# A nanobody interface on the bacterial UPF0235 protein ENN35_05665

The site on this target, the bacterial UPF0235 protein ENN35_05665, poses a problem of mixed chemistry. Its strands present hydrophobic side chains alongside charged ones, with a polar loop and a short helical stretch nearby. A binder has to cover the nonpolar surface while offering partners to the polar groups it takes out of water.

Target sequence: MLHITEKNGGVIFAVRVLPRSSRSEIAGLHGGALKVRITAAPVEGKANEACVACIADFLGVPKSRVEIIAGSTAKNKRLFVAGMTRTQVESRINDL

Starting nanobody sequence: EVQLVESGGGLVQAGGSLRLSCVASGITDGLRVMAWYRQPPGNERDWVATILGDVAVYADSVKGRFTVSRDNAKNTLYLQMNSLEPEDTATYYCWDFYRDIWGQGTLVTVSS

Structure prediction before any mutation:
Amino acid sequence: MLHITEKNGGVIFAVRVLPRSSRSEIAGLHGGALKVRITAAPVEGKANEACVACIADFLGVPKSRVEIIAGSTAKNKRLFVAGMTRTQVESRINDL
Amino acid sequence: EVQLVESGGGLVQAGGSLRLSCVASGITDGLRVMAWYRQPPGNERDWVATILGDVAVYADSVKGRFTVSRDNAKNTLYLQMNSLEPEDTATYYCWDFYRDIWGQGTLVTVSS
């Protein structure tokens, strides 16, 4: 189950980035984090851009609403997504 | 030590406008994610708006009437409140996400 904190007009949750994958996709849940596959090599700027893009697309929000708030140089990241509720995120996860 | 100070509150008639300011002091690395909250008398603190970079999101109750902006050169967050209603009466607080700090609040009273 994804641990989601709702505050500040948005949601906070953990992501585990899996680089060098064959495609970009949300790969399910593991250890309370949302697994995100990206095709990019783990070059900081490109991996972060791909992670943000994948999450934004998955949640149906513009990329500008997604912020990496911790772990920007790590595979384990925390993201803040503005303008969403816990229920909205849970609904998207249930559709995986 | 970083401190946030809100100002600009006061008494205004319904349909009127106010502009609130939130000045950050002791800042060394800027303001990235900031929010406005309000606490109506006798109620819990409610989220009003968040600004993330150049993007703002608003609670449904204020959308189209309130606008968040900021001046990074002055480390100041603004809340422009238009078409005020009595239901907007509250103490307004600014909040810094990364530092998890609140200001002391500024009271807005909207009379009918």

Residues are numbered sequentially along each chain, not by an antibody scheme. The structures, and the effect attributed to each change, come from computation and have not been measured.

In the starting model, the binder's CDR1 and CDR3 loops meet the target strand carrying Glu67 and Ile69. CDR2 runs from the target's helical Ser64 and Arg65 across to Phe80, Ala82 and Gly83, while the binder's framework residues Tyr37 and Trp47 lie against the target loop formed by Asn8 and Gly9. Each step makes one change to the reference, meaning the best design so far, and is compared with it.

## CDR1 opposite the target's Glu67

Step 1 changes the binder's Arg32 to Lys, and the predicted effect is detrimental. In the reference, this CDR1 arginine packs against the target's Glu67 and forms a salt bridge with it. The lysine variant has no reliable modelled placement on the target. Since lysine keeps the positive charge, the result suggests that arginine's reach, or its flat guanidinium group with several hydrogen-bond donors, also matters.

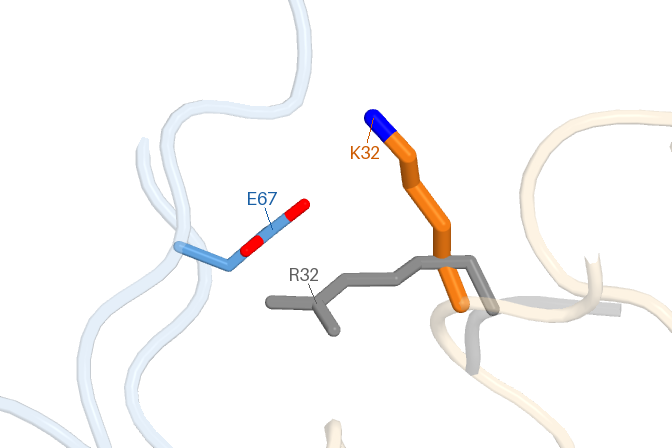
Arg32 to Lys beside the target's Glu67, with the old side chain in gray, the new one in orange and target residues in blue. Throughout, dashed lines are the polar contacts of just the one model drawn; the description keeps to bonds found in a majority of the models.

For the Arg32 to His variant in step 2, the interface is predicted to be weaker. No dependable binding geometry emerges. Histidine can donate a hydrogen bond, but it is shorter than arginine and mostly uncharged at neutral pH, so it is probably a poor partner for the target's Glu67 from this position.

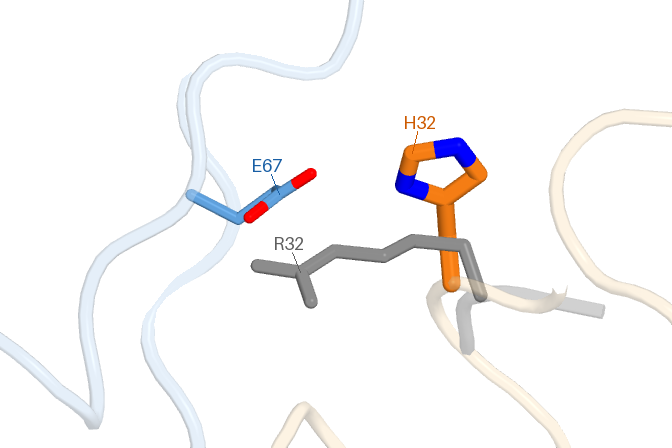
The binder's Arg32 to His change, with the target's Glu67.

If the binder takes on Arg32 to Asn, as in step 3, its engagement is predicted to be impaired. The arrangement of the complex is again uncertain. A short, neutral amide cannot form a salt bridge and may not reach the target's Glu67 at all.

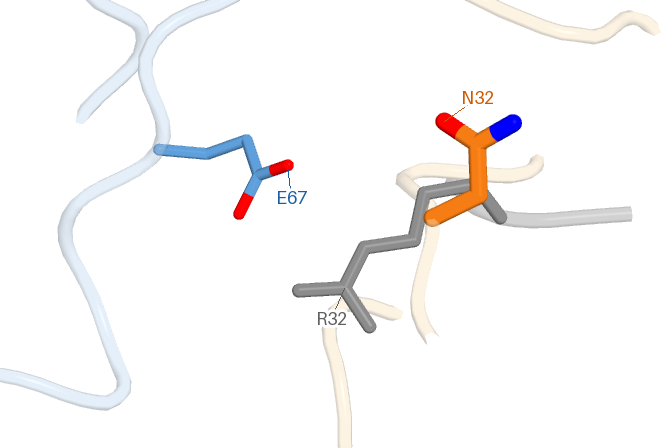
Position 32 of the binder changed from Arg to Asn, near the target's Glu67.

Given Arg32 to Gly in step 4, the binder is expected to bind less well. The model does not settle on a position for it. Glycine removes the side chain that both paired with and covered the target's Glu67, and it may also loosen CDR1.

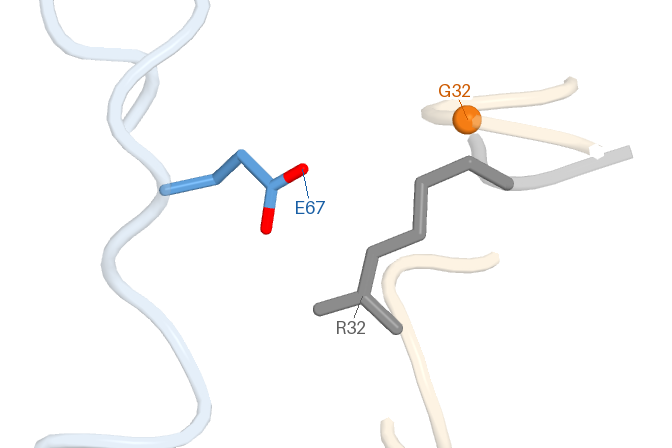
Close-up of Arg32 to Gly in the binder and Glu67 in the target.

## CDR3 and CDR2 around the target's Phe80

Step 5 changes the binder's Phe97 to Arg, which reduces predicted binding. This CDR3 phenylalanine rests on a hydrophobic patch formed by the target's Ile12, Ile69 and Phe80. With arginine, the complex cannot be modelled with confidence. A likely reason is the cost of taking a charged group out of water and setting it against nonpolar side chains.

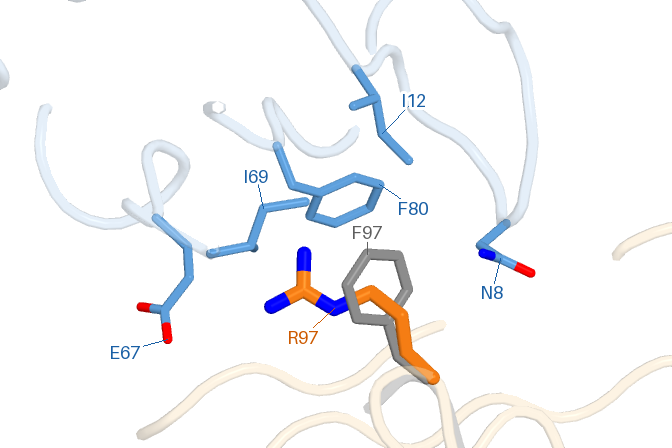
Phe97 to Arg, laid onto the earlier design's pose, with the target's Asn8, Ile12, Glu67, Ile69 and Phe80.

Predicted binding under Thr50 to His, in step 6, is impaired. The binder's Thr50, in CDR2, does two jobs: it hydrogen-bonds to the backbone of the target's Asn8 and packs against Phe80. The variant yields no trustworthy complex. An imidazole ring is larger than threonine and holds its polar atoms farther out, so it may not fit the same space or make the same bond.

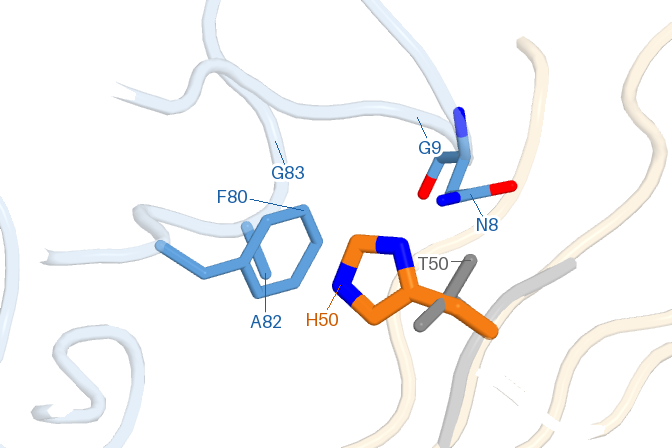
Thr50 to His, superposed on the earlier design's pose, with the target's Asn8, Gly9, Phe80, Ala82 and Gly83.

Step 7 tests Leu52 to His, and the computed verdict is unfavorable. The binder's Leu52, also in CDR2, lies against the target's Arg65 and Glu67. Although both are charged, their side chains have hydrocarbon stems that a leucine can cover. The variant's placement is unresolved, and a flat, polar ring may simply match those stems less well.

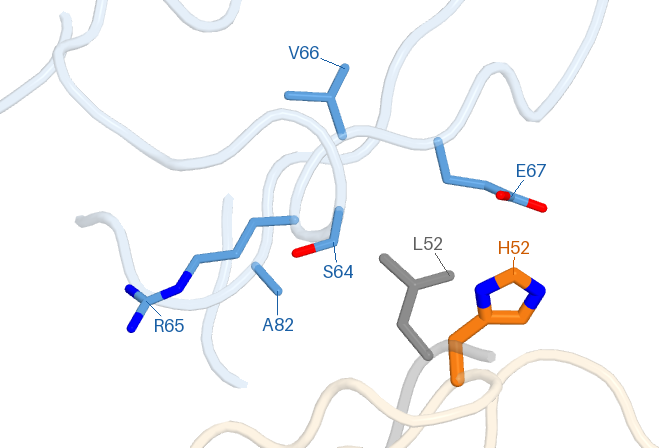
Leu52 to His, placed on the earlier design's pose, with the target's Ser64, Arg65, Val66, Glu67 and Ala82.

For the Thr50 to Phe variant in step 8, the predicted interface is poorer. No credible docking arrangement is found. Phenylalanine could in principle pack against the target's Phe80, but it has no hydroxyl for the Asn8 backbone. Together with the histidine result, this suggests that the binder's position 50 suits a small polar side chain better than a ring.

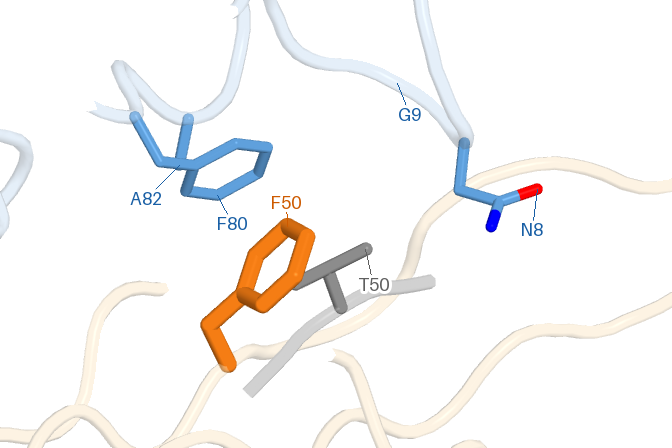
The binder's Thr50 to Phe change among the target's Asn8, Gly9, Phe80 and Ala82.

## CDR1 and CDR3 along the Glu67 and Ile69 strand

With Arg32 to Ser in step 9, the binder's engagement is expected to suffer. Its orientation on the target is left in doubt. Serine offers a hydroxyl close to the backbone, with neither the length nor the charge that arginine appears to use in pairing with the target's Glu67.

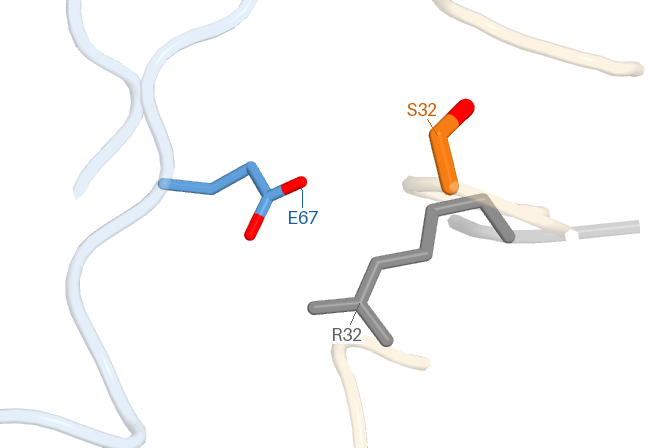
Arg32 to Ser in the binder, shown with the target's Glu67.

If the binder is given Phe97 to Trp, in step 10, it is predicted to bind the target worse. The variant has no well-defined bound position. Tryptophan keeps the aromatic character, so the trouble is plausibly size: the space over the target's Ile12, Ile69 and Phe80 may not admit a double ring. The starting design remains the reference.

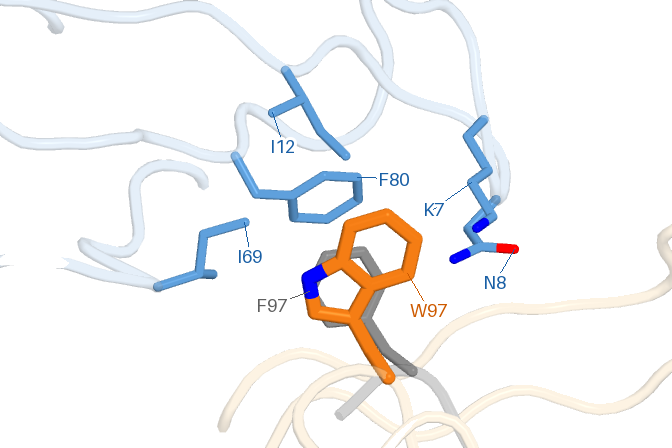
Phe97 to Trp in the binder, with the target's Lys7, Asn8, Ile12, Ile69 and Phe80.

Step 11 changes the binder's Tyr98 to His, which improves predicted binding. The CDR3 tyrosine hydrogen-bonds to the target's Glu67 and packs on Ile69. Histidine keeps both interactions and also packs against Glu67, perhaps because the shorter ring makes its hydrogen bond from closer in.

Some packing is lost elsewhere: the binder's Arg32 no longer packs on the target's Glu67, although their salt bridge persists, Val57 leaves the target's Gly83, and Trp95 leaves the target's Lys7. The contacts therefore account for the gain only in part. The His98 design becomes the reference.

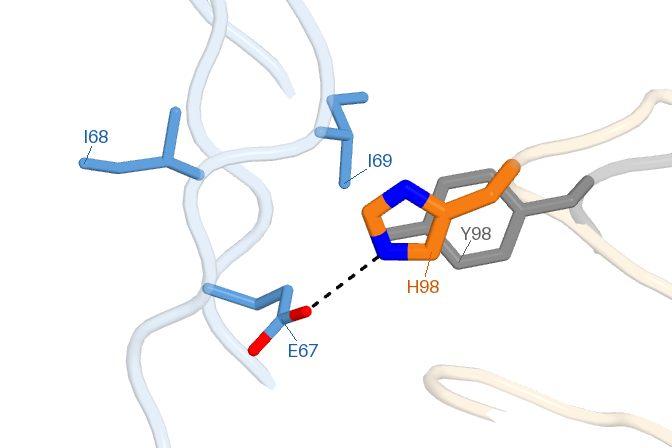
The binder's Tyr98 to His change beside the target's Glu67, Ile68 and Ile69.

## Nonpolar packing from the three CDRs

Predicted binding under Leu52 to Phe, in step 12, is greatly impaired. The binder's leucine fits against the target's Arg65 and Glu67, whereas the phenylalanine variant cannot be positioned reliably. Phenylalanine is hydrophobic, so polarity alone cannot explain why both replacements at this position fare worse. The common feature is a rigid ring, which may crowd a surface that a branched aliphatic side chain can follow.

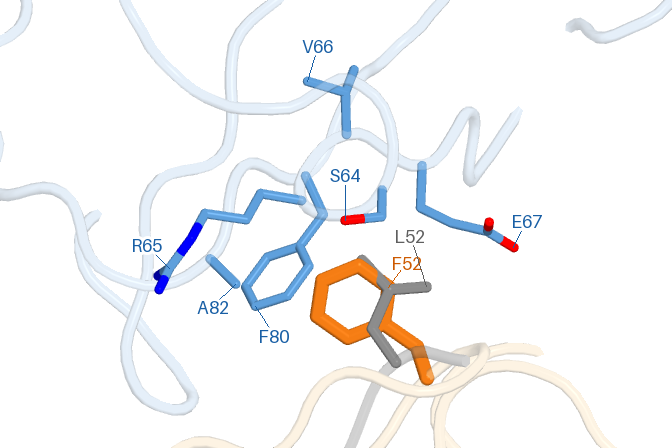
Leu52 to Phe in the binder, with the target's Ser64, Arg65, Val66, Glu67, Phe80 and Ala82.

Step 13 evaluates Phe97 to Tyr, and the predicted effect is detrimental. In the current reference, the binder's Phe97 touches the target's Asn8 as well as Ile12, Ile69 and Phe80. Adding a single hydroxyl leaves the model without a convincing complex. That group both lengthens the side chain and brings polarity to a largely nonpolar patch, and either could be responsible.

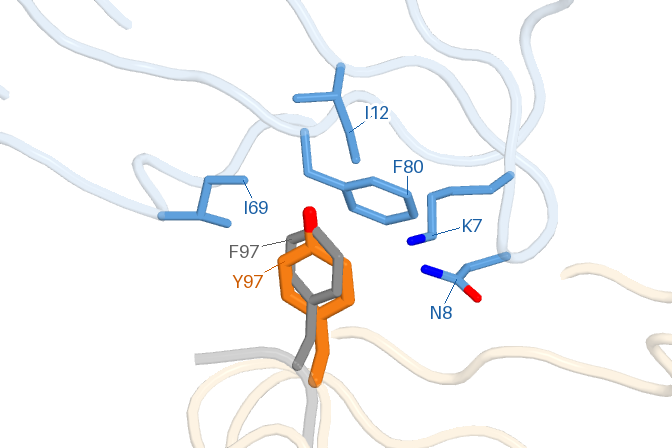
The binder's Phe97 to Tyr change, with the target's Lys7, Asn8, Ile12, Ile69 and Phe80.

For the Val33 to Leu variant in step 14, the interface is predicted to be much stronger. The binder's Val33, in CDR1, packs on the target's Glu67 and Phe80. Leucine contacts only Phe80, and the binder's neighboring Arg32 regains its packing on Glu67. One reading is that the longer side chain fits the aromatic ring better while leaving the glutamate to its charged partner, though so modest a shift in contacts hardly explains the size of the effect. The design with Leu33 and His98 becomes the reference.

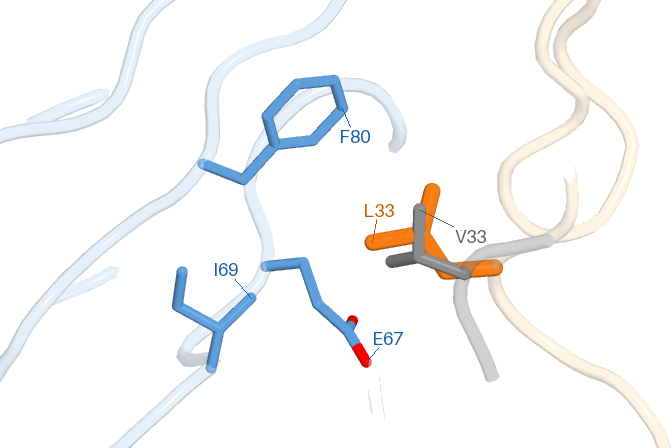
Val33 to Leu in the binder, facing the target's Glu67, Ile69 and Phe80.

If the binder takes on Phe97 to Asn, in step 15, its modelled engagement is impaired. Where phenylalanine meets the target's Asn8, Ile12, Ile69 and Phe80, asparagine only grazes Ile69. The binder's Leu52 picks up a contact with the target's Phe80, apparently without making up the difference. A small polar amide seems ill suited to this hydrophobic patch.

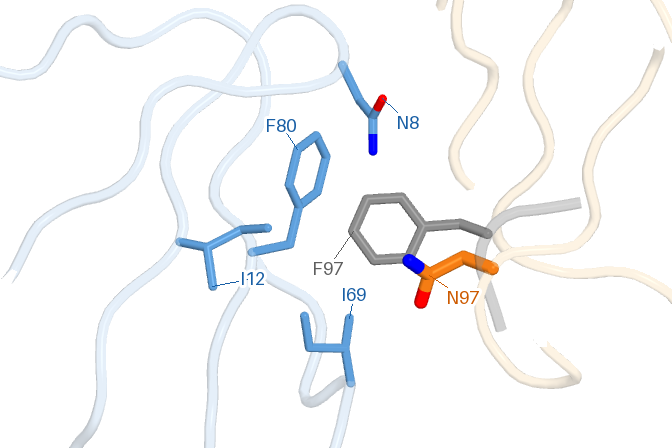
Phe97 to Asn in the binder, with the target's Asn8, Ile12, Ile69 and Phe80.

## CDR3 and its neighbors at the interface

Given Asp100 to Glu in step 16, the binder is expected to bind about as well as the reference. Its Asp100, in CDR3, has no consistent contact with the target, and the longer glutamate merely brushes the target's Arg78 without forming a salt bridge. Elsewhere, the binder's Leu33 and Leu52 gain packing on the target's Glu67 and Val66, respectively. The binder's Trp95 loses the target's Asn8, and its Phe97 loses the target's Ile12 and Ile69. These shifts may offset one another, and the change is not carried forward.

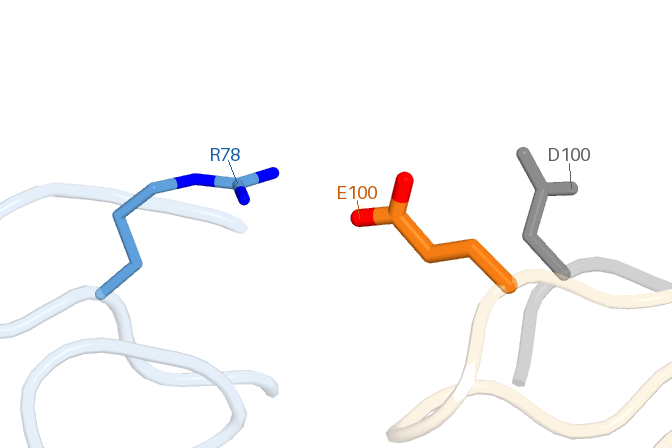
The binder's Asp100 to Glu change and the target's Arg78.

Step 17 changes the binder's His98 to Arg, which does essentially nothing to predicted binding. Histidine hydrogen-bonds to the target's Glu67 and packs on Glu67 and Ile69. Arginine replaces these contacts with a salt bridge to Glu67. The added charge pairing seems worth about as much as the contacts given up, possibly because the binder's Arg32 already pairs with that glutamate. His98 stays in the reference.

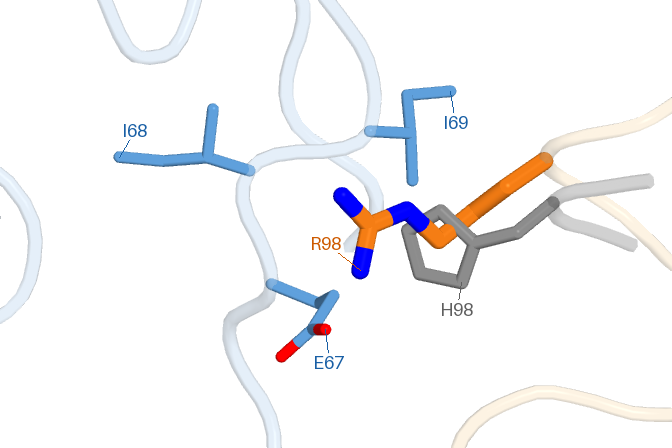
His98 to Arg in the binder, beside the target's Glu67, Ile68 and Ile69.

## CDR1 and CDR3 across the target's strands

Under Arg32 to Tyr, in step 18, predicted binding is impaired. The binder's tyrosine still packs on the target's Glu67, but the salt bridge is gone. Covering the glutamate thus appears insufficient, just as charge alone appeared insufficient with lysine. Among the residues tried here, only arginine combines length, positive charge and a broad hydrogen-bonding tip.

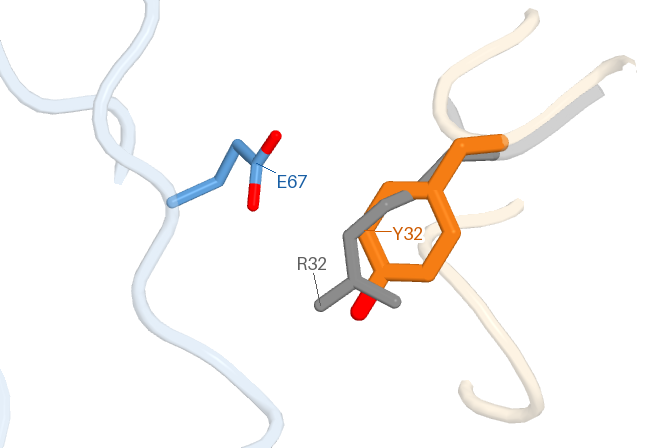
The binder's Arg32 to Tyr change against the target's Glu67.

Step 19 tests Phe97 to Ile, and the predicted effect is beneficial. Isoleucine keeps the contact with the target's Asn8 but gives up those with Ile12, Ile69 and Phe80, while the binder's Trp95 regains its packing on the target's Lys7. The contacts do not readily explain the gain. Arginine, tryptophan, tyrosine and asparagine are each bulkier or more polar than phenylalanine, whereas isoleucine is both smaller and nonpolar. It may let CDR3 settle more easily without bringing a polar group near the hydrophobic patch. This change is carried forward.

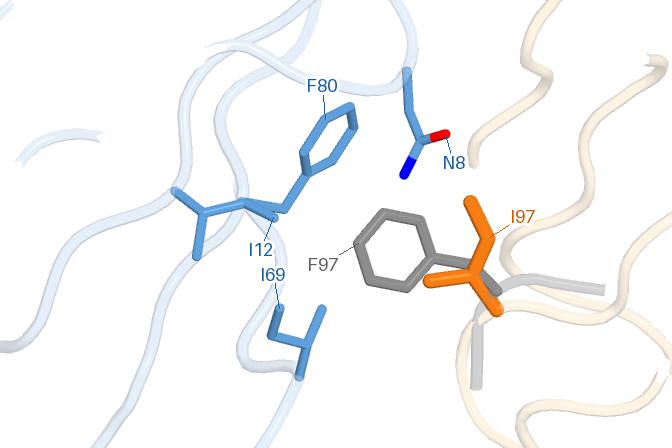
Phe97 to Ile in the binder, with the target's Asn8, Ile12, Ile69 and Phe80.

## The resulting design

The best design overall carries Val33 to Leu, Phe97 to Ile and Tyr98 to His. Its predicted binding is far better than that of the starting nanobody, and its interface is modelled with confidence.

Final nanobody sequence: EVQLVESGGGLVQAGGSLRLSCVASGITDGLRLMAWYRQPPGNERDWVATILGDVAVYADSVKGRFTVSRDNAKNTLYLQMNSLEPEDTATYYCWDIHRDIWGQGTLVTVSS

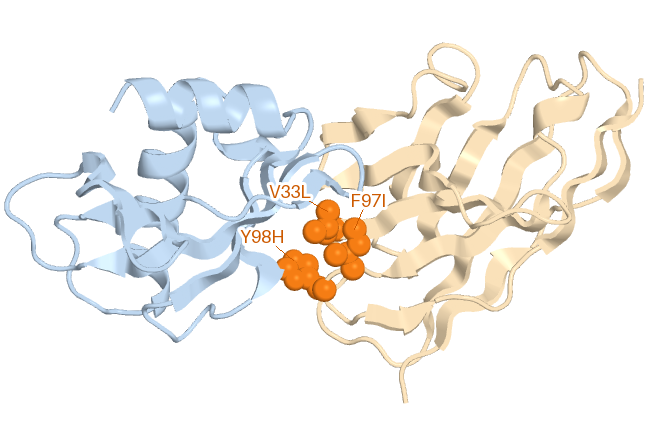
The whole final complex, with the target in pale blue, the binder in pale orange and the side chains that differ from the start as orange spheres.

## What the predictions favor at this site

At the target's Glu67, the predictions favor arginine at binder position 32 for the salt bridge, supported by a hydrogen-bond donor at 98. Histidine there, which also covers the target's Ile69, does better than tyrosine, and arginine does about as well as histidine.

Around the target's Phe80, Arg65 and Asn8, they favor medium-sized aliphatic side chains on the binder: leucine at 33, leucine at 52 and isoleucine at 97, respectively. Threonine at binder position 50 bridges the target's Asn8 backbone and Phe80. The binder's Tyr37, Trp47, Val55, Val57 and Trp95 complete the modelled interface on the target's Lys7 to Gly9 and Ser64 to Arg65, but they were not varied, so their preferences are unknown.

The predictions argue against replacing the binder's Arg32, even with lysine, against rings at 50 and 52, and against polar, charged or larger side chains at 97. Lengthening the acid at 100 brings no predicted benefit. Across the site, they appear to reward well-fitting side chains more than additional bulk or additional contacts.